Side-chain substitutions in a minibinder designed against the chaperone FimC

The starting design was a 77-residue minibinder modelled with its strands paired against those of FimC, a pilus chaperone from Enterobacterales. Every structure and outcome described here came from structure prediction, and none from experiment.

Target sequence: MRKHRFLSVFSKTCLMMTLLLSARYAGAVVNSTQSRLVFNENSIVETLVLVNSERAPALVQVWSDDNDPLAQPDNLHTPLVVVPPLFKLEPGESRNLRVMLSSRQEIAAGRERVYWLNIYQIPPNTQSDGEKGKKIILPLRIRLKVFVRPAGLKAPDENIGESLIFTLKKGSSTNRSLLITNPTPYNMTLGELRLGGKQLTTMMIAPGASTAVPLSPASASGLLSWSVIDDYGKQIAYTRQL

Starting binder sequence: MKITVTKEGDKEVYYAVFELDPDKPYFAKEIVKFLSSEPQTAKDEKEALEKLRERLKEFFKKYPNKKPEDEEVKKLV

Structure prediction before any mutation:
């Protein structure tokens, strides 16, 4: 039974491995089902699953920050606690991290708060012998968004992205921009943004905030299309004629 | 993209840290895998940056349909 399944699956497995590489999926060190963590009202623990799909072990260190990518692991400014914060992840190993929310006191009433979880992955040092010069180590640092909702703020529905307000700003002939205003109590992460078929820069817009996207003269009008990334990492698409 | 020079004991090790935002379509993990497939050494930070530039150019020549939208990556290639 193992041999016939292995032989039958071997051909399909090789094809599937090739298709996965061709599909350009994100690596498996970050769990494949989550691009963010969400603490809905009353939630105090969330689970993040990390998987090492590489052929070498990795040293993994995890810490949070409050929009300070230069924050050090030992200088925490957030109510988030990660367990365990440091571990080795062997090839093919999975590790469950517990991300605990210690307090909501710093969370403004009626507004979603965002923090970041840094997942820092150091590959093994395999070149200690006879090398000239210093070794270059190429760590991967994933900055995962963590949303915290205060009591009374429910999860948004699929229509929330229609609440974004888009205003064409016409300054000088060379200073055209698209002003995007988020009137909602949620952080709104754009996955895609196009005006007249031209791709524009995407970003996250904090509750009540506005941001300006520069436009070329050729992108002054047309069909606006955008997507908002939901709690599950899915892009929800919207359009509007400008 | 950021390069940080960090000593490890009596050795100087250059860390070229790749930051990935899971909400962006750019595939930083694939670049790191490519760069790691041929480990590098460097005498100083300037040489480390130049070697990384050469490797990034090689990556985008090998995978031309992975056009970067990140302005920092475009500056490197």
């Amino acid at each position: 039974m193992r041999k016939h399944r292995f032989l039958s699956v071997f051909s399909k497995t090789c094809l599937m491995m090739t298709l996965l590489l061709s599909a350009r999926y994100a690596g498996a060190v970050v769990n494949s089902t989550q691009s963010r963590l969400v603490f809905n009202e009353n939630s105090i623990v969330e689970t993040l699953v990390l998987v090492n799909s590489e052929r070498a072990p990795a040293l993994v260190q995890v810490w949070s920050d409050d929009n300070d990518p230069l924050a050090q692991p030992d200088n925490l400014h957030t109510p988030l606690v990660v367990v365990p914060p440091l571990f080795k992840l062997e090839p093919g190993e999975s590790r469950n991290l517990r991300v605990m929310l210690s307090s909501r006191q710093e969370i403004a009433a009626g507004r979603e708060r965002v923090y970041w979880l840094n997942i820092y992955q150091i590959p093994p040092n395999t070149q200690s012998d006879g090398e000239k010069g210093k070794k270059i180590i190429l760590p991967l640092r994933i900055r995962l968004k963590v949303f915290v909702r205060p009591a009374g703020l429910k999860a948004p529905d699929e229509n929330i992205g229609e609440s974004l307000i888009f205003t064409l700003k016409k300054g000088s002939s060379t200073n055209r921009s698209l002003l995007i205003t988020n009137p909602t109590p949620y952080n709104m992460t754009l996955g895609e943004l196009r005006l007249g078929g031209k791709q524009l820069t995407t970003m996250m817009i904090a509750p009540g905030a506005s941001t300006a996207v520069p436009l070329s003269p050729a992108s002054a009008s047309g069909l606006l299309s955008w997507s908002v990334i939901d709690d599950y990492g899915k892009q929800i698409a919207y359009t509007r004629q400008l | 993209m950021k390069i940080t020079v960090t000593k490890e004991g009596d050795k100087e090790v250059y860390y070229a840290v790749f930051e990935l935002d899971p909400d962006k379509p750019y595939f930083a993990k694939e670049i790191v895998k490519f760069l790691s497939s041929e480990p590098q050494t460097a005498k100083d930070e300037k040489e480390a940056l130049e070697k990384l530039r050469e490797r990034l150019k090689e990556f985008f020549k090998k995978y031309p349909n992975k056009k970067p939208e990140d302005e920092e990556v475009k500056k490197l290639v």

Binder residues Tyr14, Ala16, Phe18 and Leu20 made backbone hydrogen bonds along the target from Lys135 to Arg143, while binder Gln40 and Ala42 paired with target Ile136 and Lys134. In a binder loop, Pro22 rested against target Ile142 and Leu144, and Asp23 formed salt bridges with target Arg36 and Lys145. Each step made substitutions in the binder and was compared with the baseline, the best design up to that point. Substitutions were kept only when they produced a new baseline.

The first step, Y14F/A16L, outperformed the starting design in silico and became the baseline. Binder Phe14 retained the tyrosine's contacts with target Lys134 and Ile136, along with its backbone hydrogen bonds. Binder Leu16 reached target Ile136 and Leu138, which alanine had not, although the binder moved and its Gln40 stopped packing against Ile136. A more hydrophobic surface plausibly suited these aliphatic target residues, but neither substitution could be credited alone.

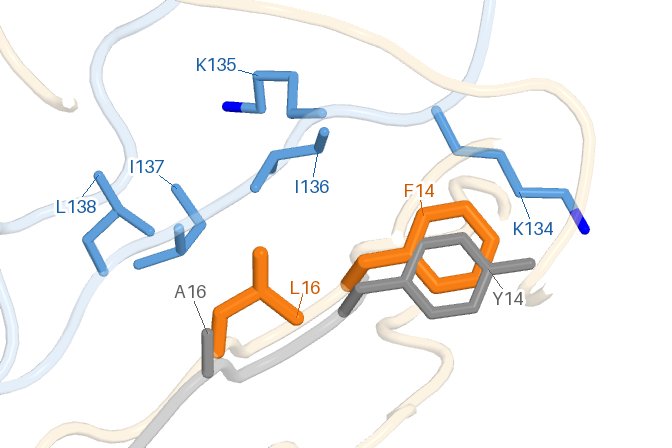
Y14F/A16L beside target Lys134 to Leu138, with old side chains in gray, new ones in orange and target residues in blue. Dashes in these pictures mark polar contacts in a single prediction; the text counts only contacts that most of the models share.

K7Y/K11Y/E45D was computed to be unfavorable. None of these binder positions had held a steady contact, and afterwards only Tyr11 grazed the target, at Lys134. The binder repositioned, losing the contact between its Glu12 and target Lys134 and the salt bridge between its Asp21 and target Lys145, so the cost may have been indirect.

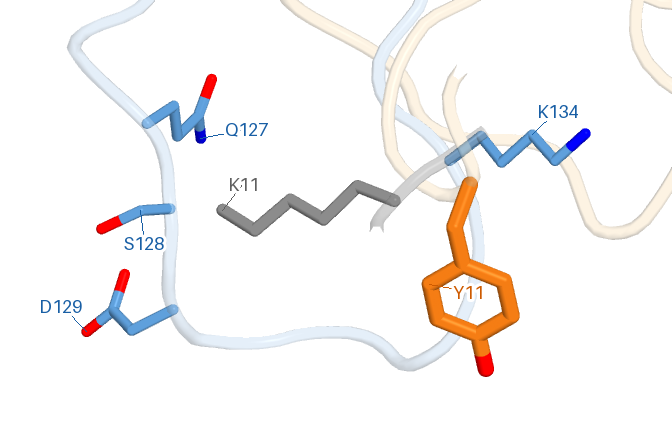
K11Y with target Gln127, Ser128, Asp129 and Lys134.

E12Y/F18Y was predicted to destabilize the complex considerably. On the binder's second strand, Glu12 had formed a salt bridge with target Lys134, which the uncharged tyrosine only brushed. On the third, Tyr18 kept its backbone bonds and gained contact with target Leu140, but the binder shifted and its Thr41 lost a hydrogen bond to target Lys132. The missing charge or a hydroxyl in hydrophobic surroundings could have been responsible.

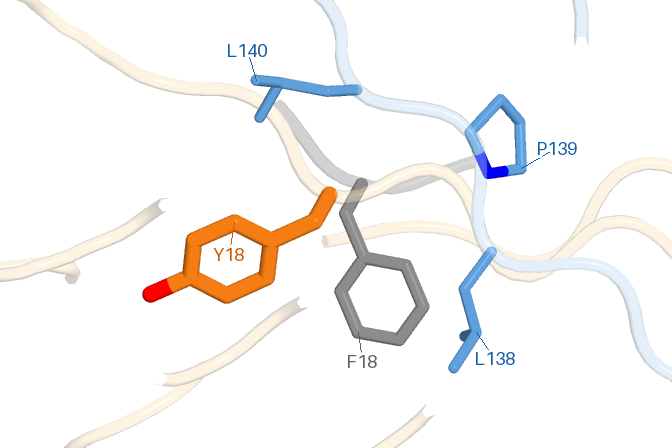
F18Y with target Leu138, Pro139 and Leu140.

The next step, D23Y/K24V/L76F, underperformed severely in silico. The model could no longer place the binder reliably, leaving no new contacts to interpret. Binder Asp23 had paired with target Arg36 and Lys145, and binder Lys24 had hydrogen-bonded to the backbone of target Thr202, whereas Leu76 in the last helix had no steady contact. Removing the loop's charged side chains was a likely, though unisolated, cause.

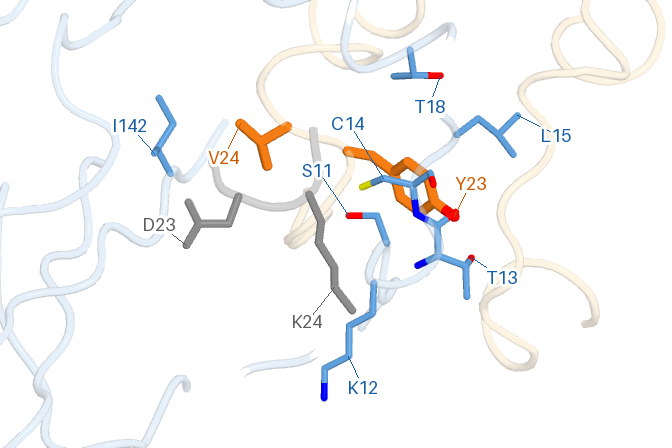
D23Y/K24V laid onto the earlier design's pose, with target Ser11 to Leu15, Thr18 and Ile142.

V5L/L16A/A28I was predicted to stabilize the complex and became the new baseline. Leu5, on the binder's first strand, lay against target Lys134, where valine had only skimmed target Arg2. Ile28, in the first helix, lightly touched target Leu140, and in the adjusted pose binder Leu52 met target Ile136. Restoring Ala16 gave up the leucine's contacts with target Ile136 and Leu138 but kept the backbone bond, so a large side chain there was evidently dispensable in this combination.

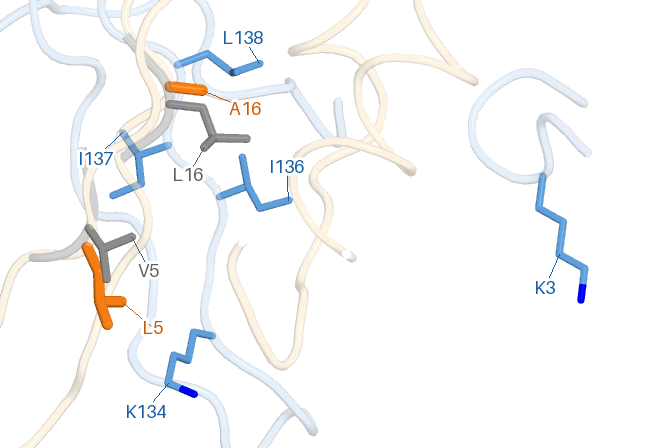
L16A and V5L with target Lys3, Lys134, Ile136, Ile137 and Leu138.

E19R/A42R was expected to hurt substantially. Binder Glu19 had formed a salt bridge with target Arg143, and its replacement brought a positive charge close to target Arg141, suggesting repulsion. Binder Arg42 preserved the alanine's backbone bond to target Lys134 and contact with Ile136, though it added further positive charge beside a basic strand. The salt bridge from binder Asp21 to target Lys145 also disappeared.

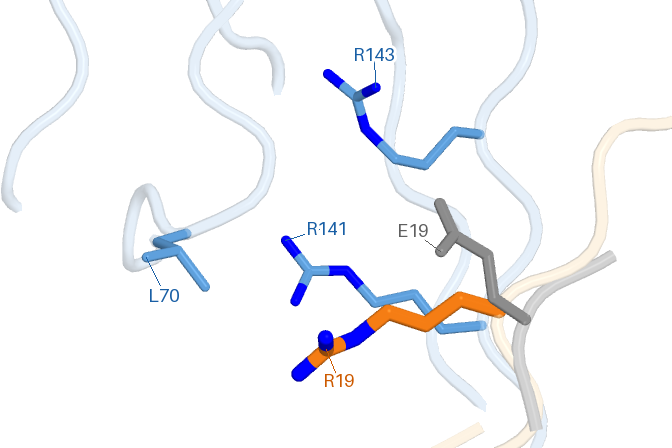
E19R with target Leu70, Arg141 and Arg143.

E8I/V17L left the prediction essentially unchanged, and the baseline stood. Binder Leu17 covered target Tyr120 and Pro139 as valine had, consistent with either branched hydrophobe fitting there. Binder Ile8 gave up only a faint contact with target Asn125. Binder Leu5 parted from target Lys134 while binder Lys24 settled against target Thr202, with no evident net effect.

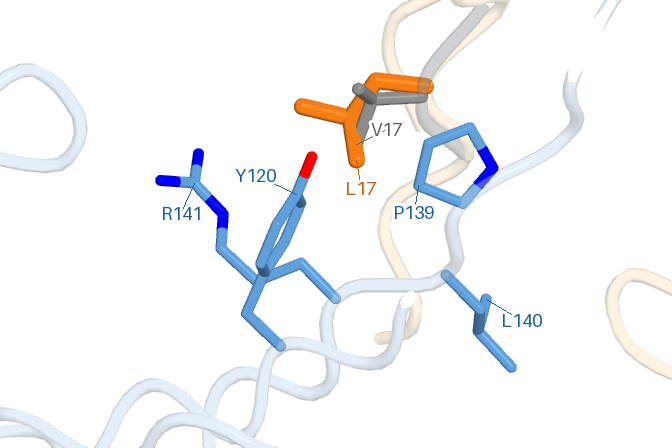
V17L with target Tyr120, Pro139, Leu140 and Arg141.

The combination E8P/K29E/K43V underperformed the baseline in silico. Lys29, in the binder's first helix, had lain against target Val29 and hydrogen-bonded to target Asn31, while glutamate kept only a marginal contact with Val29. Binder Val43 lacked the backbone hydrogen bond that lysine had made to target Lys134. Binder Pro8 had no steady contact, although proline may have disturbed its strand, and any of these changes could have contributed.

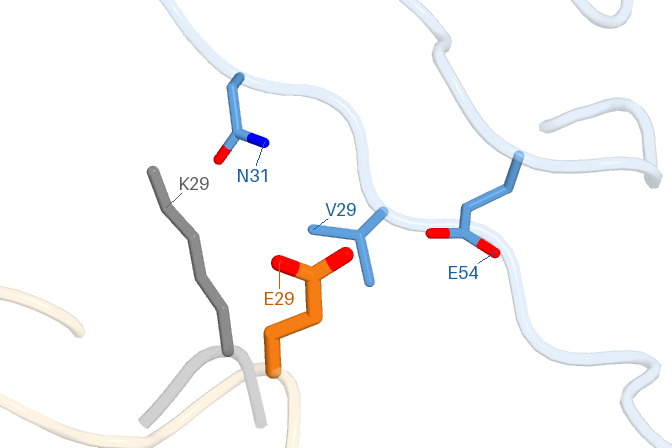
K29E with target Val29, Asn31 and Glu54.

F18Y/P22V was computed to be strongly unfavorable, and no dependable binding arrangement emerged. Binder Phe18 had paired through its backbone with target Pro139 and Arg141, and binder Pro22 had nestled against target Ser35, Ile142 and Leu144. Valine may have loosened a loop that proline held in shape. However, F18Y had now appeared in two heavily penalized variants, making its hydroxyl an equally reasonable suspect.

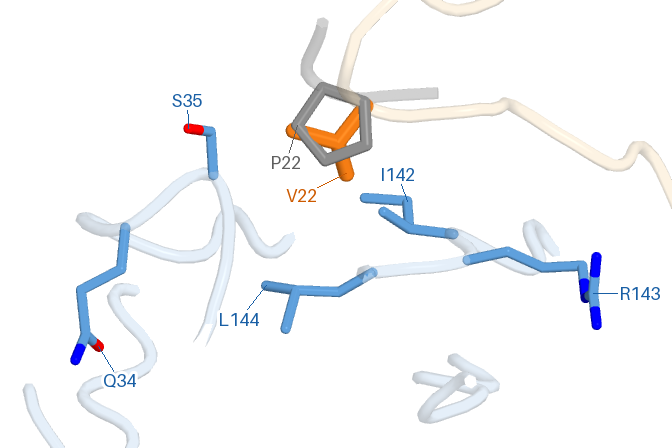
P22V with target Gln34, Ser35, Ile142, Arg143 and Leu144.

F14Y/K29D was expected to hurt binding. The restored binder Tyr14 made the same contacts as phenylalanine along target Lys134 to Ile137, although the overall pose moved. The short binder Asp29 lost the hydrogen bond to target Asn31 and scarcely reached target Val29. An acid may have been a poor replacement for the long lysine, but this could not be separated from the added hydroxyl at position 14.

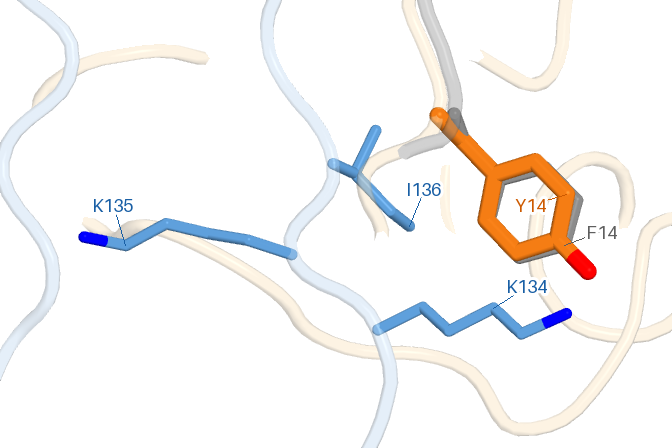
F14Y with target Lys134, Lys135 and Ile136.

With E12M/V17M, the design underperformed in silico. Binder Met12 still lay against target Lys134 but could not form the glutamate's salt bridge. Binder Met17 kept the valine's contacts with target Tyr120 and Pro139 and extended to Arg141. That extra reach apparently did not compensate for the lost charge, or carried a cost of its own.

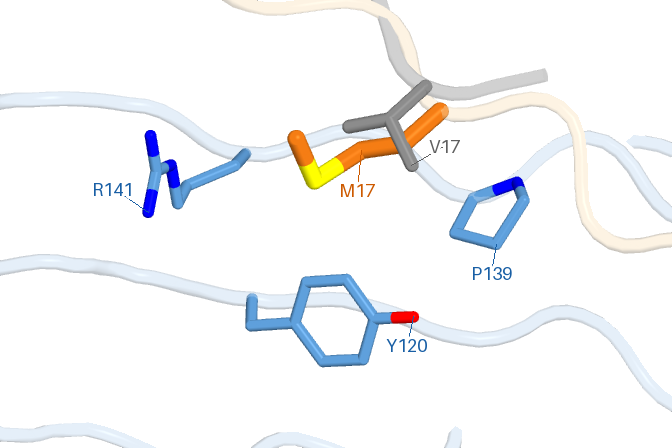
V17M with target Tyr120, Pro139 and Arg141.

P25N/Q40M was computed to be favorable and was adopted as the baseline. Met40, on the binder's fourth strand, kept the glutamine's backbone bond and contact with target Ile136, now offering a nonpolar side chain to that nonpolar neighbor. Binder Asn25 had no steady contact, but the adjacent Lys24 gained a hydrogen bond to target Thr202, perhaps through a freer loop. Binder Leu52 lost touch with target Ile136, and the gain could not be assigned to either substitution.

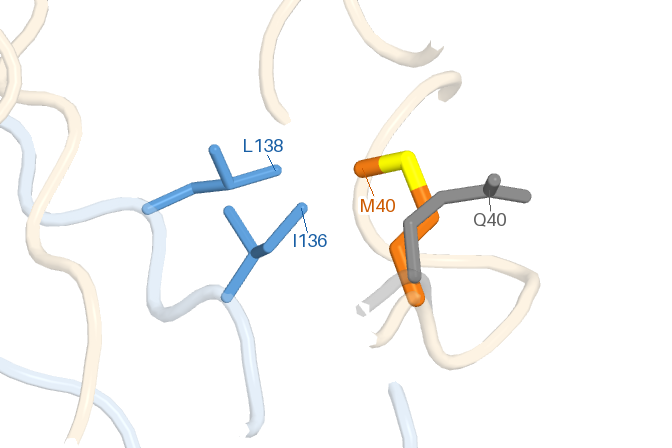
Q40M with target Ile136 and Leu138.

D23Y/A42V was predicted to be markedly destabilizing. Binder Tyr23 touched target Ser35, Arg36, Lys145 and Ile229 and hydrogen-bonded to the Ser35 backbone, but the aspartate's salt bridges were gone, as was that of binder Asp21. Binder Val42 reproduced the alanine's contacts. The result suggested that aromatic packing could not replace charge in this basic patch, although crowding at position 42 was not excluded.

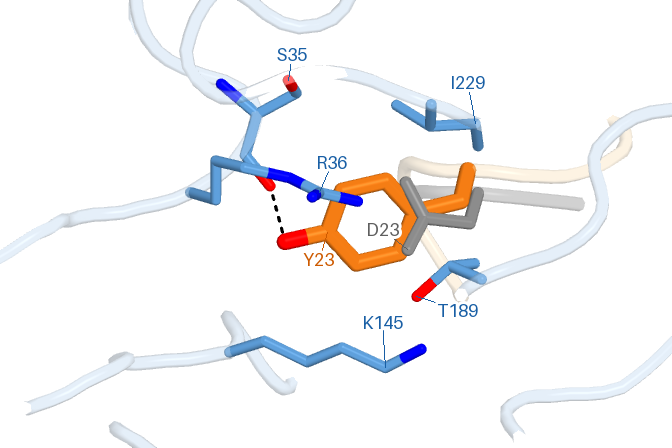
D23Y with target Ser35, Arg36, Lys145, Thr189 and Ile229.

F14Y/K29D, applied to the newer baseline, again underperformed in silico. Binder Tyr14 once more matched the phenylalanine's contacts. This time binder Asp29 retained the hydrogen bond to target Asn31 but lost contact with target Val29, and binder Glu12 gained a salt bridge to target Lys134. Loss of the Asn31 bond therefore could not explain both results, whereas weaker packing against Val29 or the hydroxyl at position 14 could.

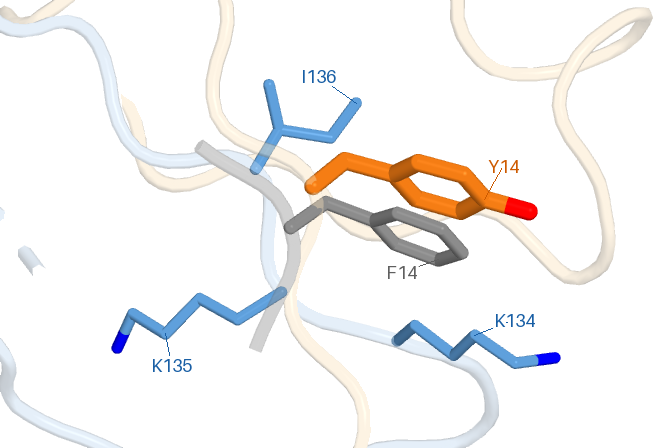
F14Y on the newer baseline, with target Lys134, Lys135 and Ile136.

E12M/L35F was expected to hurt a great deal. Binder Met12 stayed against target Lys134 and added a backbone bond to Lys135, while binder Phe35 contacted target Leu138 as leucine had. Elsewhere, binder Lys7 approached the like charge of target Lys134, and the binder loop lost contacts with target Thr189 and Thr202. Removing an acid beside these lysines, or fitting a bulkier ring into the first helix, may have mattered, but the contacts did not clearly explain so large a penalty.

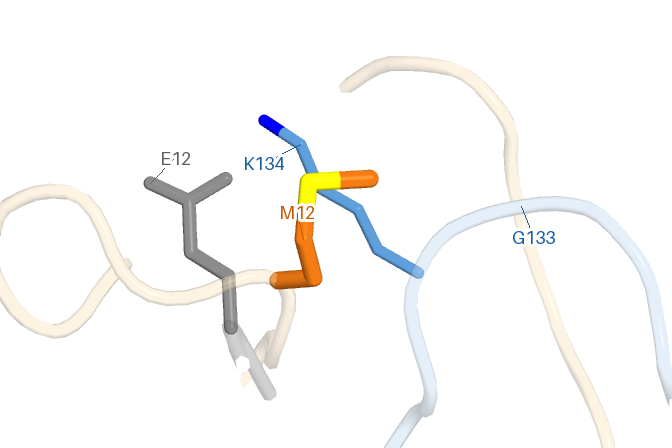
E12M with target Gly133 and Lys134.

E8H/E12D underperformed by a wide margin in silico. Binder His8 made no steady contact. Binder Asp12 kept the negative charge and bonded through its backbone to target Lys135, yet no longer lay against target Lys134, which also lost binder Leu5 and Lys43. Side-chain length thus seemed to matter at position 12 alongside charge, though the histidine's share was unknown.

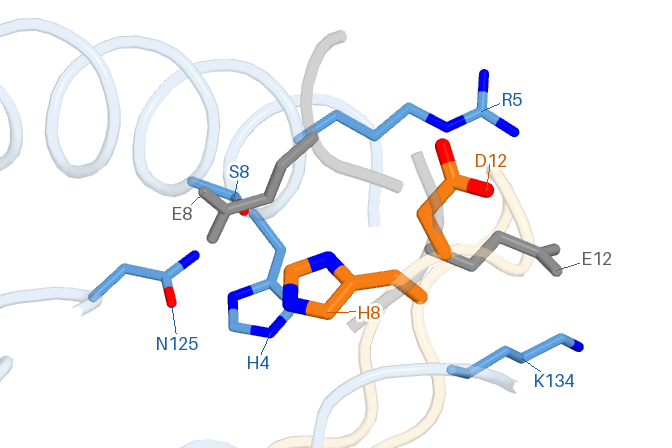
E12D and E8H with target His4, Arg5, Ser8, Asn125 and Lys134.

K11Q/V32E was computed to be highly unfavorable. Binder Gln11 lost the lysine's salt bridge to target Asp129. In the binder's first helix, Val32 had lightly touched target Leu138 and Leu140, whereas glutamate met target Val29, and binder Lys29 lost its packing there. Both the broken ion pair and a charge introduced near hydrophobic residues were plausible causes.

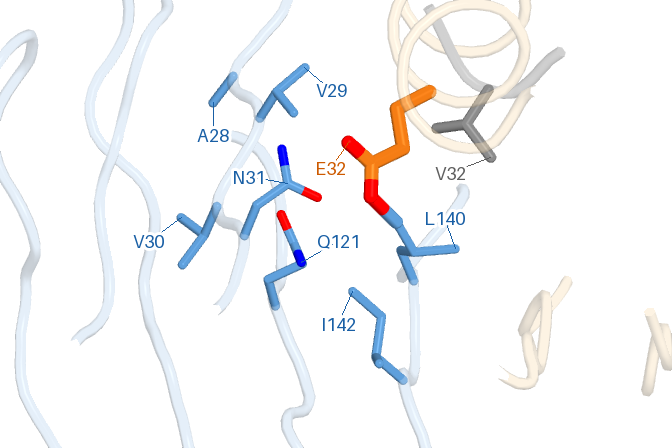
V32E with target Ala28 to Asn31, Gln121, Leu140 and Ile142.

The best design overall was the baseline established by P25N/Q40M. It carried V5L/Y14F/P25N/A28I/Q40M relative to the start, far outperformed it in silico, and had a confidently predicted interface.

Final binder sequence: MKITLTKEGDKEVFYAVFELDPDKNYFIKEIVKFLSSEPMTAKDEKEALEKLRERLKEFFKKYPNKKPEDEEVKKLV

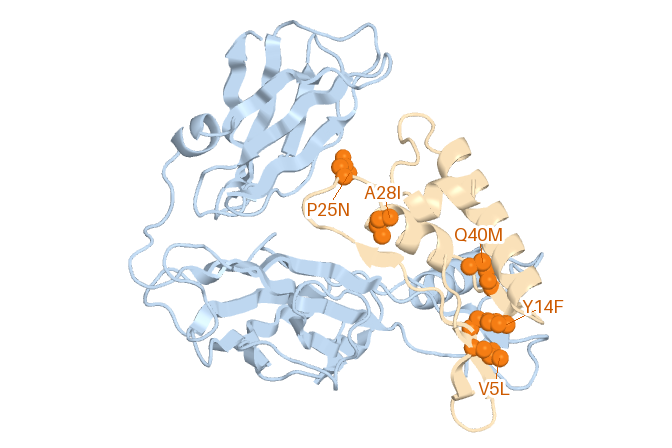
The final complex, with the target in pale blue, the binder in pale orange and side chains that differ from the start as orange spheres.

Because substitutions were always made together, the preferences at single positions remained inferences. The predictions favored a binder that paired its backbone with target Lys134 to Arg143, through binder positions 14, 16, 18, 20, 40 and 42, and covered the hydrophobic side chains along that stretch. Binder Phe14, Met40 and Leu35 served target Ile136 and Leu138, valine or leucine at 17 suited target Tyr120 and Pro139, and Pro22 fitted against target Ile142 and Leu144. Alanine was sufficient at binder positions 16 and 42.

Around this core, the predictions favored complementary charge: binder Glu12 beside target Lys134, Glu19 against target Arg141 and Arg143, and Asp21 and Asp23 at the basic patch formed by target Lys145 and Arg36. They also favored binder lysines at 11, facing target Asp129, at 24, reaching target Thr202, and at 29, spanning target Val29 and Asn31. The changes to avoid, on this computed evidence, were replacing Glu12, Glu19 or Asp23, placing an acid at 29 or 32, adding a hydroxyl to Phe18, and enlarging Ala42, even where the new side chain appeared to keep or extend its contacts.